Designing a Minibinder for an Olivibacter OmpA Family Protein

The target is an OmpA family protein from Olivibacter sp. SDN3, possibly a single domain of it.

Target sequence: MVNELLSDDAIVKLGGHADSIGPYVYNWHLSKSRADEVKSYLVSKGVDETRISSTEFGNTQPIASNETAEGRQKNRRVEIEVVE

Starting binder, the first baseline: QKKKTFTLRVNEELMTEKVTKFIAKIIKRTLKLMDQGKEVEETPPPIDPNYTEEEAIEILERMLKELEKQ

Backbone model:
């Protein structure tokens, strides 16, 4: 038997991300809310919750400059990764 | 052994109810294929903040259709 029967099989990884502008509580809430919404929908459609990881990154992982409006918009995102 | 099958980045402004439903369908199909032992390799373009909702859905729909051919 080469497969694990537990929660380390194929995993959906959801990362919520915010920009660095605005009240930190509001931005934190938004990014967490978006990732949680995807997770909740998947669970409601029968995906085992143990196969879904949802992580809140806040503003700690920018992919563009937070000094421009365009960069901040790019940073406000959800990243979805499916790992076999 | 684990390997990444795809990564999708979607701007929060485009995480509408319609877009979220398509994303969920893609995820479910991908998981189903993986549970059947099939390889899934998709590298869609990021959902650019400049896209309209309709453009984002067209990208996601094409991705879903490709997954369904497997």
């Amino acid at each position: 038997m080469v497969n694990e029967l537990l929660s380390d099989d194929a995993i959906v990884k959801l990362g919520g991300h915010a920009d660095s502008i605005g009240p930190y509580v509001y931005n934190w809430h938004l990014s967490k809310s978006r990732a949680d919404e995807v997770k909740s929908y998947l669970v409601s459609k029968g995906v085992d919750e143990t196969r879904i990881s949802s992580t809140e990154f806040g503003n700690t992982q920018p992919i563009a400059s937070n000094e421009t409006a365009e960069g901040r918009q790019k940073n406000r995102r959800v990243e979805i990764e499916v790992v076999e | 052994q684990k390997k990444k099958t795809f990564t999708l980045r979607v701007n929060e402004e485009l995480m509408t109810e319609k877009v979220t439903k398509f994303i969920a369908k893609i995820i479910k199909r991908t998981l189903k294929l993986m549970d059947q032992g099939k390889e899934v390799e998709e590298t869609p373009p990021p959902i650019d903040p400049n896209y309209t909702e309709e453009e984002a859905i067209e990208i996601l729909e094409r991705m879903l259709k490709e997954l369904e051919k497997q």

All the structures and outcomes here are computed predictions, and none has been measured.

Do L8N and N11Q together make this minibinder a weaker binder?

Prediction: Yes, far weaker. Both sit in the binder's strand, where L8 rests against target I80 and pairs with its backbone, while N11 hydrogen-bonds to the backbone of target Q73 and R76. The mutant cannot be placed on the target with confidence, so its contacts are unknown. A polar asparagine may suit I80 poorly, but either replacement could be responsible. The baseline stands.

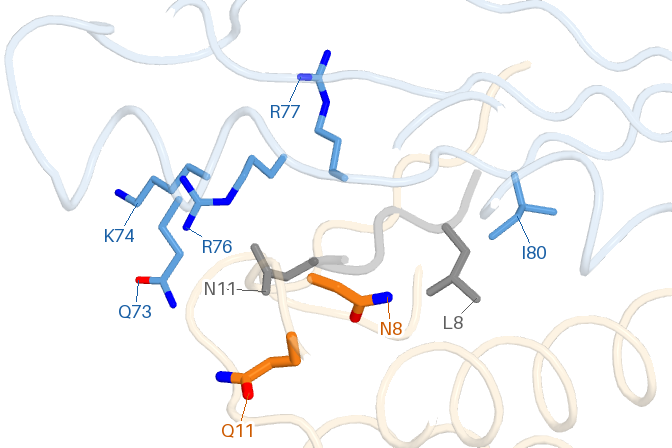
L8N and N11Q overlaid on the earlier design's pose near target Q73, R76 and I80, with old side chains gray, new ones orange and target residues blue. Only one of the repeated predictions is pictured each time, with dashes for its possible hydrogen bonds; only those that persist from model to model count as bonds in the text.

Is T20L worth making?

Prediction: Probably, yes; a gain in binding is expected. In the binder's helix, T20 only grazes target V38, whereas leucine reaches target Y41. Binder E17 also settles against that ring as binder K21 leaves it. A larger hydrophobic side chain plausibly covers the aromatic surface better. This mutant becomes the baseline.

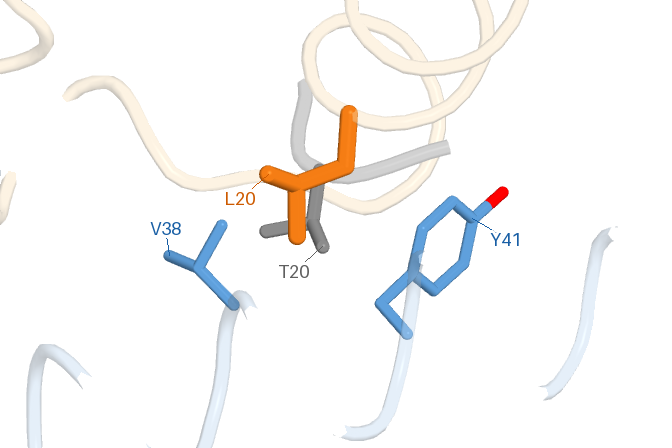
T20L with target V38 and Y41.

Would K4S, T5S and L31M together tighten or loosen the grip on the target?

Prediction: Tighten it. In the binder's helix, L31 lies against target A10 and V12, while the longer, flexible methionine meets target V12, V47 and R51. The two serines, at the start of the binder's strand, make only glancing contact, and T5's hydrogen bond to the target V82 backbone is lost. Methionine's reach is an appealing explanation, but no mutant tests it alone. All three replacements enter the baseline.

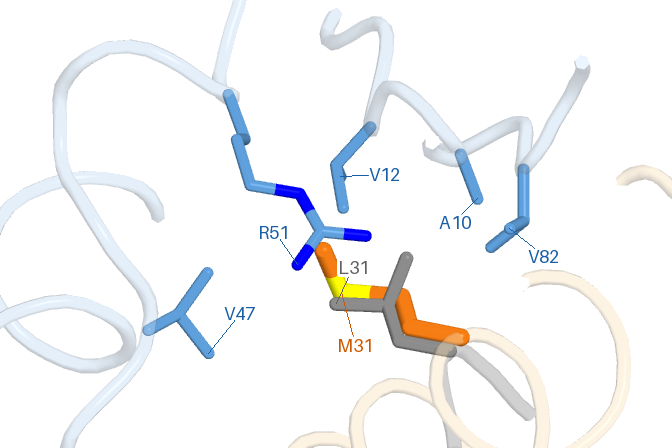
L31M with target A10, V12, V47 and R51.

Is binding preserved in the mutant carrying E12R and E13D?

Prediction: No, it is reduced. In the loop after the binder's strand, E12 forms salt bridges with target R34 and R76, and E13 with target R76. Arginine at 12 keeps the backbone hydrogen bond but brings positive charge close to R34. The shorter aspartate at 13 hydrogen-bonds to target Q73 and loses its salt bridge. This basic patch seems to want acids that can reach it, though the blame cannot be divided. We keep the baseline.

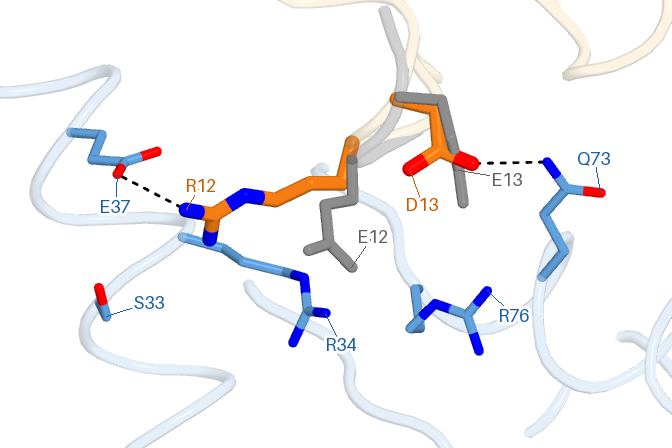
E12R and E13D with target R34, Q73 and R76.

Imagine a binder that differs from the baseline only by I27V. How would its affinity compare?

Prediction: Roughly unchanged. From the binder's helix, I27 fills a hydrophobic patch made of target V12, L42, I80 and V82. Valine, one carbon smaller, holds on to V12 and L42, which apparently suffices. The baseline retains isoleucine.

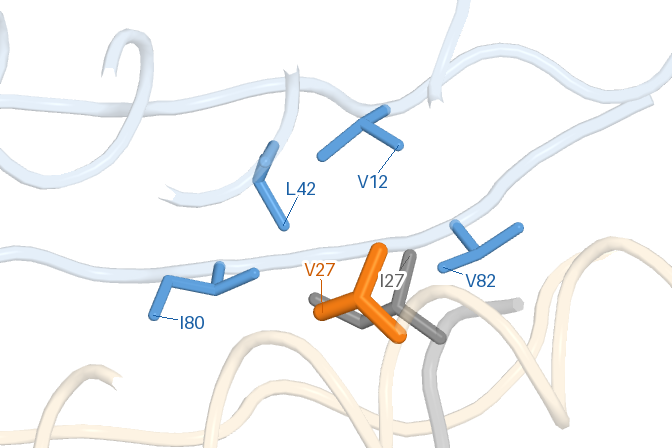
I27V with target V12, L42, I80 and V82.

Does M34I weaken binding?

Prediction: No, binding is about the same. Near the end of the binder's helix, M34 lies across target V82, V83 and E84, whereas branched isoleucine touches target A10 and E84. This edge of the interface seems to accept either hydrophobic shape. M34 stays.

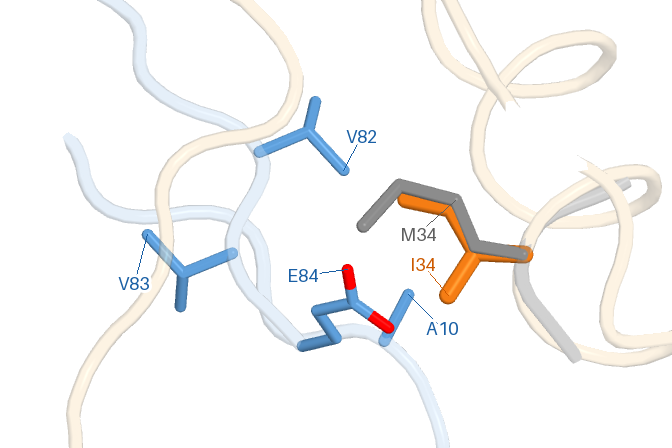
M34I with target A10, V82, V83 and E84.

Would it pay to combine K3Y, L8E and R9F?

Prediction: Probably not; binding is expected to fall sharply. Tyrosine in the binder's N-terminal loop, like the lysine before it, only brushes the target. In the strand, phenylalanine at 9 lies against target R77 and E79 but cannot form R9's salt bridge with E79. Glutamate at 8 keeps the backbone pairing with target I80, yet puts a charge near that hydrophobic residue. Either strand replacement could be costly, and we keep none of the three.

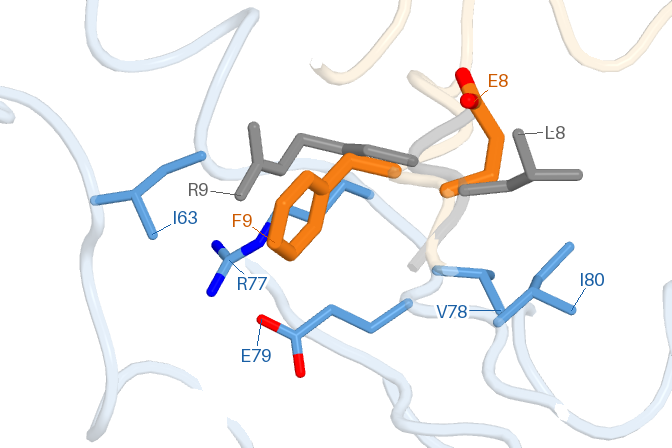
L8E and R9F with target I63, R77, E79 and I80.

What would N11Y with I47L do to the grip, tighten it or loosen it?

Prediction: Tighten it. Binder N11 hydrogen-bonds to the backbone of target Q73 and K74, while tyrosine instead leans on target K74 and R77, whose long side chains can make good partners for a ring. Binder position 47, in a loop, has no lasting target contact as either residue. The contacts point toward tyrosine, but the gain belongs to the pair, and both join the baseline.

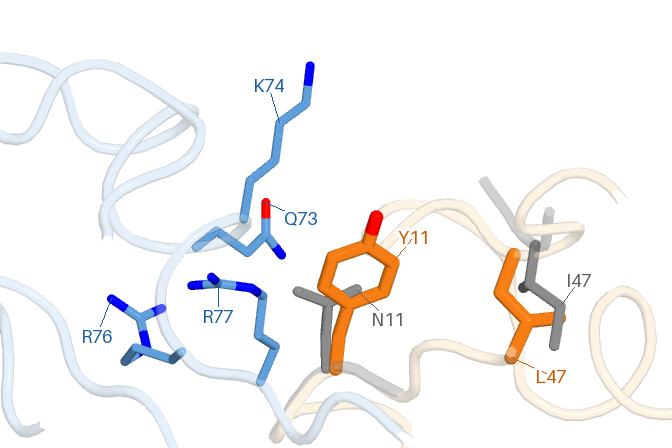
N11Y and I47L, with target Q73, K74, R76 and R77.

Does binding survive I27V on this new baseline?

Prediction: Yes, essentially intact. Valine again keeps target V12 and L42 and gives up target I80 and V82. The same result in a second background suggests that the patch tolerates a slightly smaller hydrophobe. Isoleucine remains.

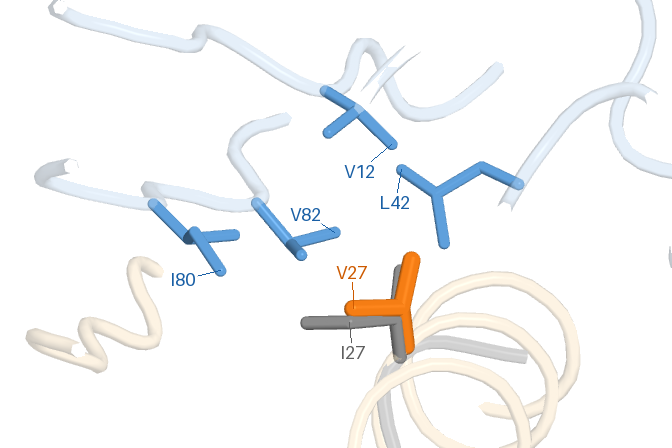
I27V in the updated binder, with target V12, L42, I80 and V82.

Suppose the only difference from the baseline is K21D. How would affinity compare?

Prediction: It would be comparable. On the binder's helix, K21 hardly reaches target Y41, while aspartate forms a salt bridge with target K45. Why no gain? An exposed ion pair competes with water and may be worth little, and contacts along the binder's strand shift as well. The baseline is unchanged.

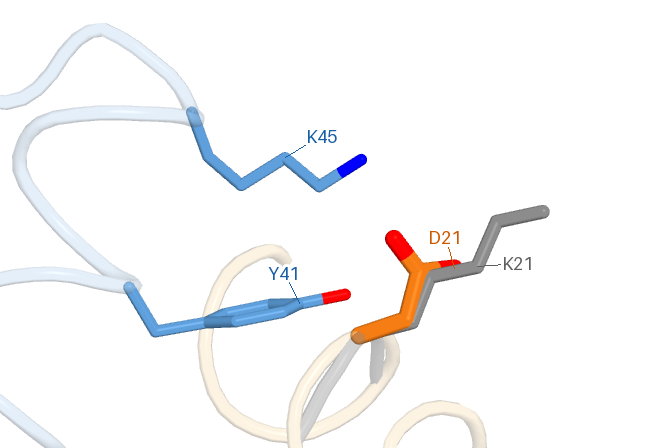
K21D with target Y41 and K45.

Does T30A make for a weaker binder?

Prediction: No, binding holds about level. T30, in the binder's helix, touches target V82, and alanine loses that contact. Binder I27 and M34 also cover V82, which may make the threonine dispensable. With nothing gained, T30 stays.

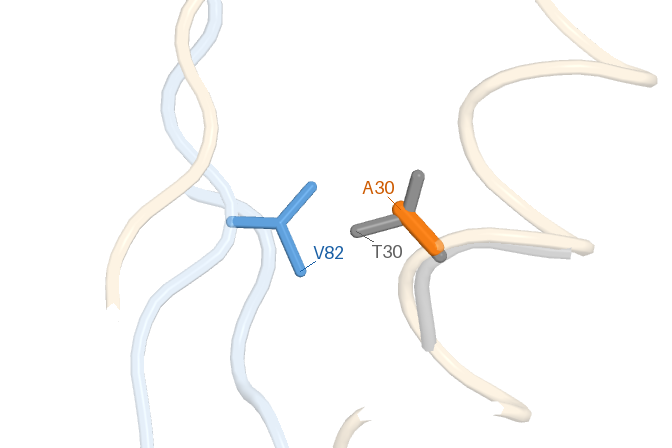
T30A with target V82.

Are K3E, S4A and L8R worth making together?

Prediction: Probably not; a large drop in binding is expected. In the binder's N-terminal loop, glutamate at 3 turns a faint contact with target E84 into a meeting of like charges, and alanine at 4 loses serine's contact with E84. Arginine at 8 still pairs with the target I80 backbone. Every mutant so far with a polar or charged residue at 8 fares far worse, which suggests that leucine matters, although each carries other replacements. The baseline holds.

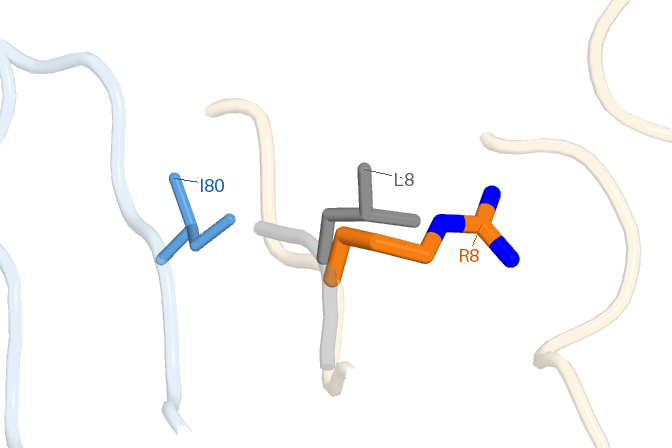
L8R with target I80.

Would K3S alone tighten or loosen the grip?

Prediction: Neither, most likely. Binder K3 only skims target E84, and serine makes no persistent contact at all. The lysine's charge appears to contribute little from this loop. It remains in the baseline.

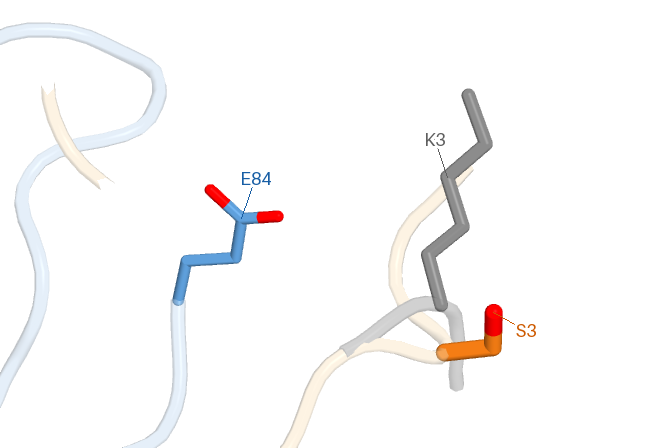
K3S with target E84.

Is binding preserved with Y11S and T30I?

Prediction: Yes, essentially preserved. Serine at binder position 11 gives up the ring's contact with target K74 and R77, keeping only a light touch on that region. Isoleucine at 30 meets target V82, as threonine does. Either the ring is less important than it looks or isoleucine compensates, and the contacts do not tell us which. Neither replacement is kept.

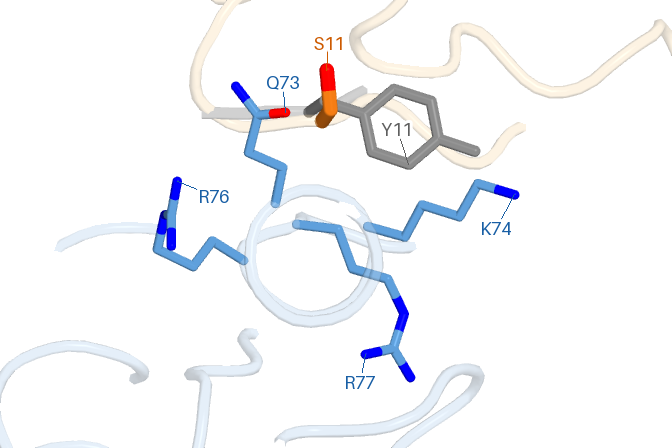
Y11S with target Q73, K74, R76 and R77.

Picture the baseline with K3S, M15L and I27V. Where would its affinity stand?

Prediction: At about the same level. M15, in the loop before the binder's helix, rests on target E37 and V78, which the shorter leucine only grazes. Serine at 3 scarcely meets target E84, and valine at 27 again keeps only target V12 and L42. These trims seem tolerable even together, but the baseline stays.

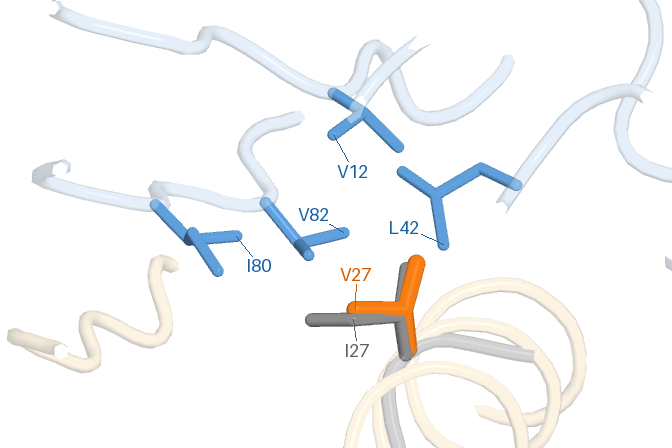
I27V with target V12, L42, I80 and V82.

Do M15L, F22A and E42I together weaken binding?

Prediction: No, it is roughly unchanged. Leucine at 15 again loosens the contact with target E37 and V78, while binder L20 picks up target V38. Binder positions 22, in the helix, and 42, in a loop, stay clear of the target before and after, which may explain their tolerance. None of these is carried forward.

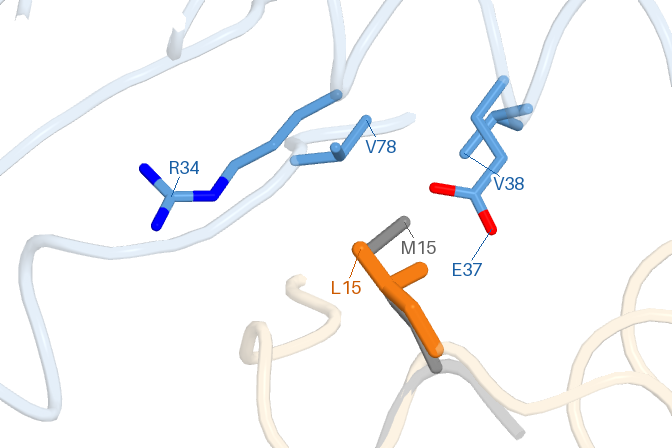
M15L with target E37, V38 and V78.

Is there anything to gain from R9Q?

Prediction: Not for binding; little change is expected. Binder R9 lies against target I63, R77 and E79, forming a salt bridge with E79 but sitting close to the like charge of R77. Neutral glutamine hydrogen-bonds to both R77 and E79. Losing the attraction may be balanced by losing the repulsion and gaining those bonds. R9 stays.

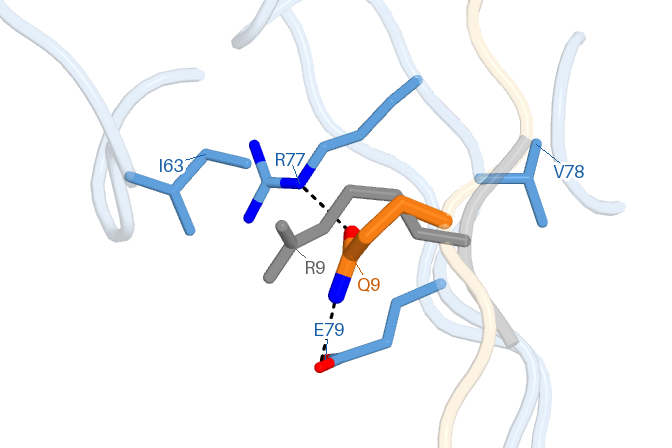
R9Q with target I63, R77 and E79.

The best design overall is therefore the baseline carrying K4S, T5S, N11Y, T20L, L31M and I47L. It is predicted to bind far better than the starting binder, and its interface is modelled with confidence.

Final sequence: QKKSSFTLRVYEELMTEKVLKFIAKIIKRTMKLMDQGKEVEETPPPLDPNYTEEEAIEILERMLKELEKQ

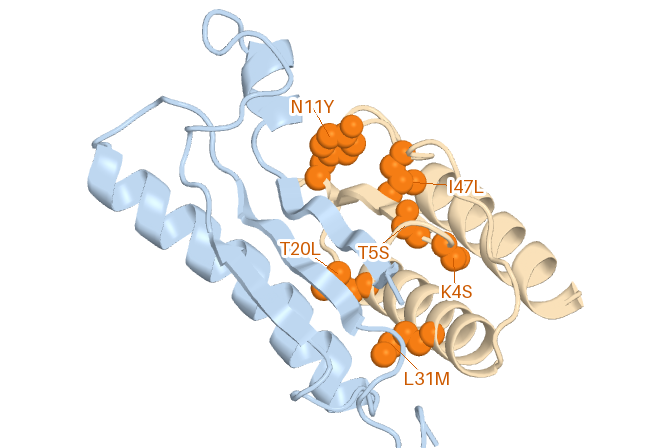
The final complex, with the target pale blue, the binder pale orange and the side chains that differ from the start as orange spheres.

So what does this target want from a binder? The predictions favor a strand whose positions 6, 8 and 10 pair with the backbone of target V82, I80 and V78. They favor keeping leucine at 8, and a long polar side chain, arginine or glutamine, at 9 facing target R77 and E79. Tyrosine at 11 fits against target K74 and R77, though it is not shown to be essential. Glutamates at 12 and 13 suit target R34 and R76.

Along the binder's helix, the predictions favor hydrophobic side chains: leucine at 20 on target Y41, the one gain traced to a single replacement; isoleucine or valine at 27 on target V12 and L42; methionine at 31 toward target V47 and R51; and methionine or isoleucine at 34. Binder positions 3, 15, 21 and 30 allow some freedom.

The things to avoid, inferred from mutants with several replacements, are a polar or charged residue at binder position 8 and the loss of the salt bridges at 12 and 13, particularly with a positive charge facing the target's arginines.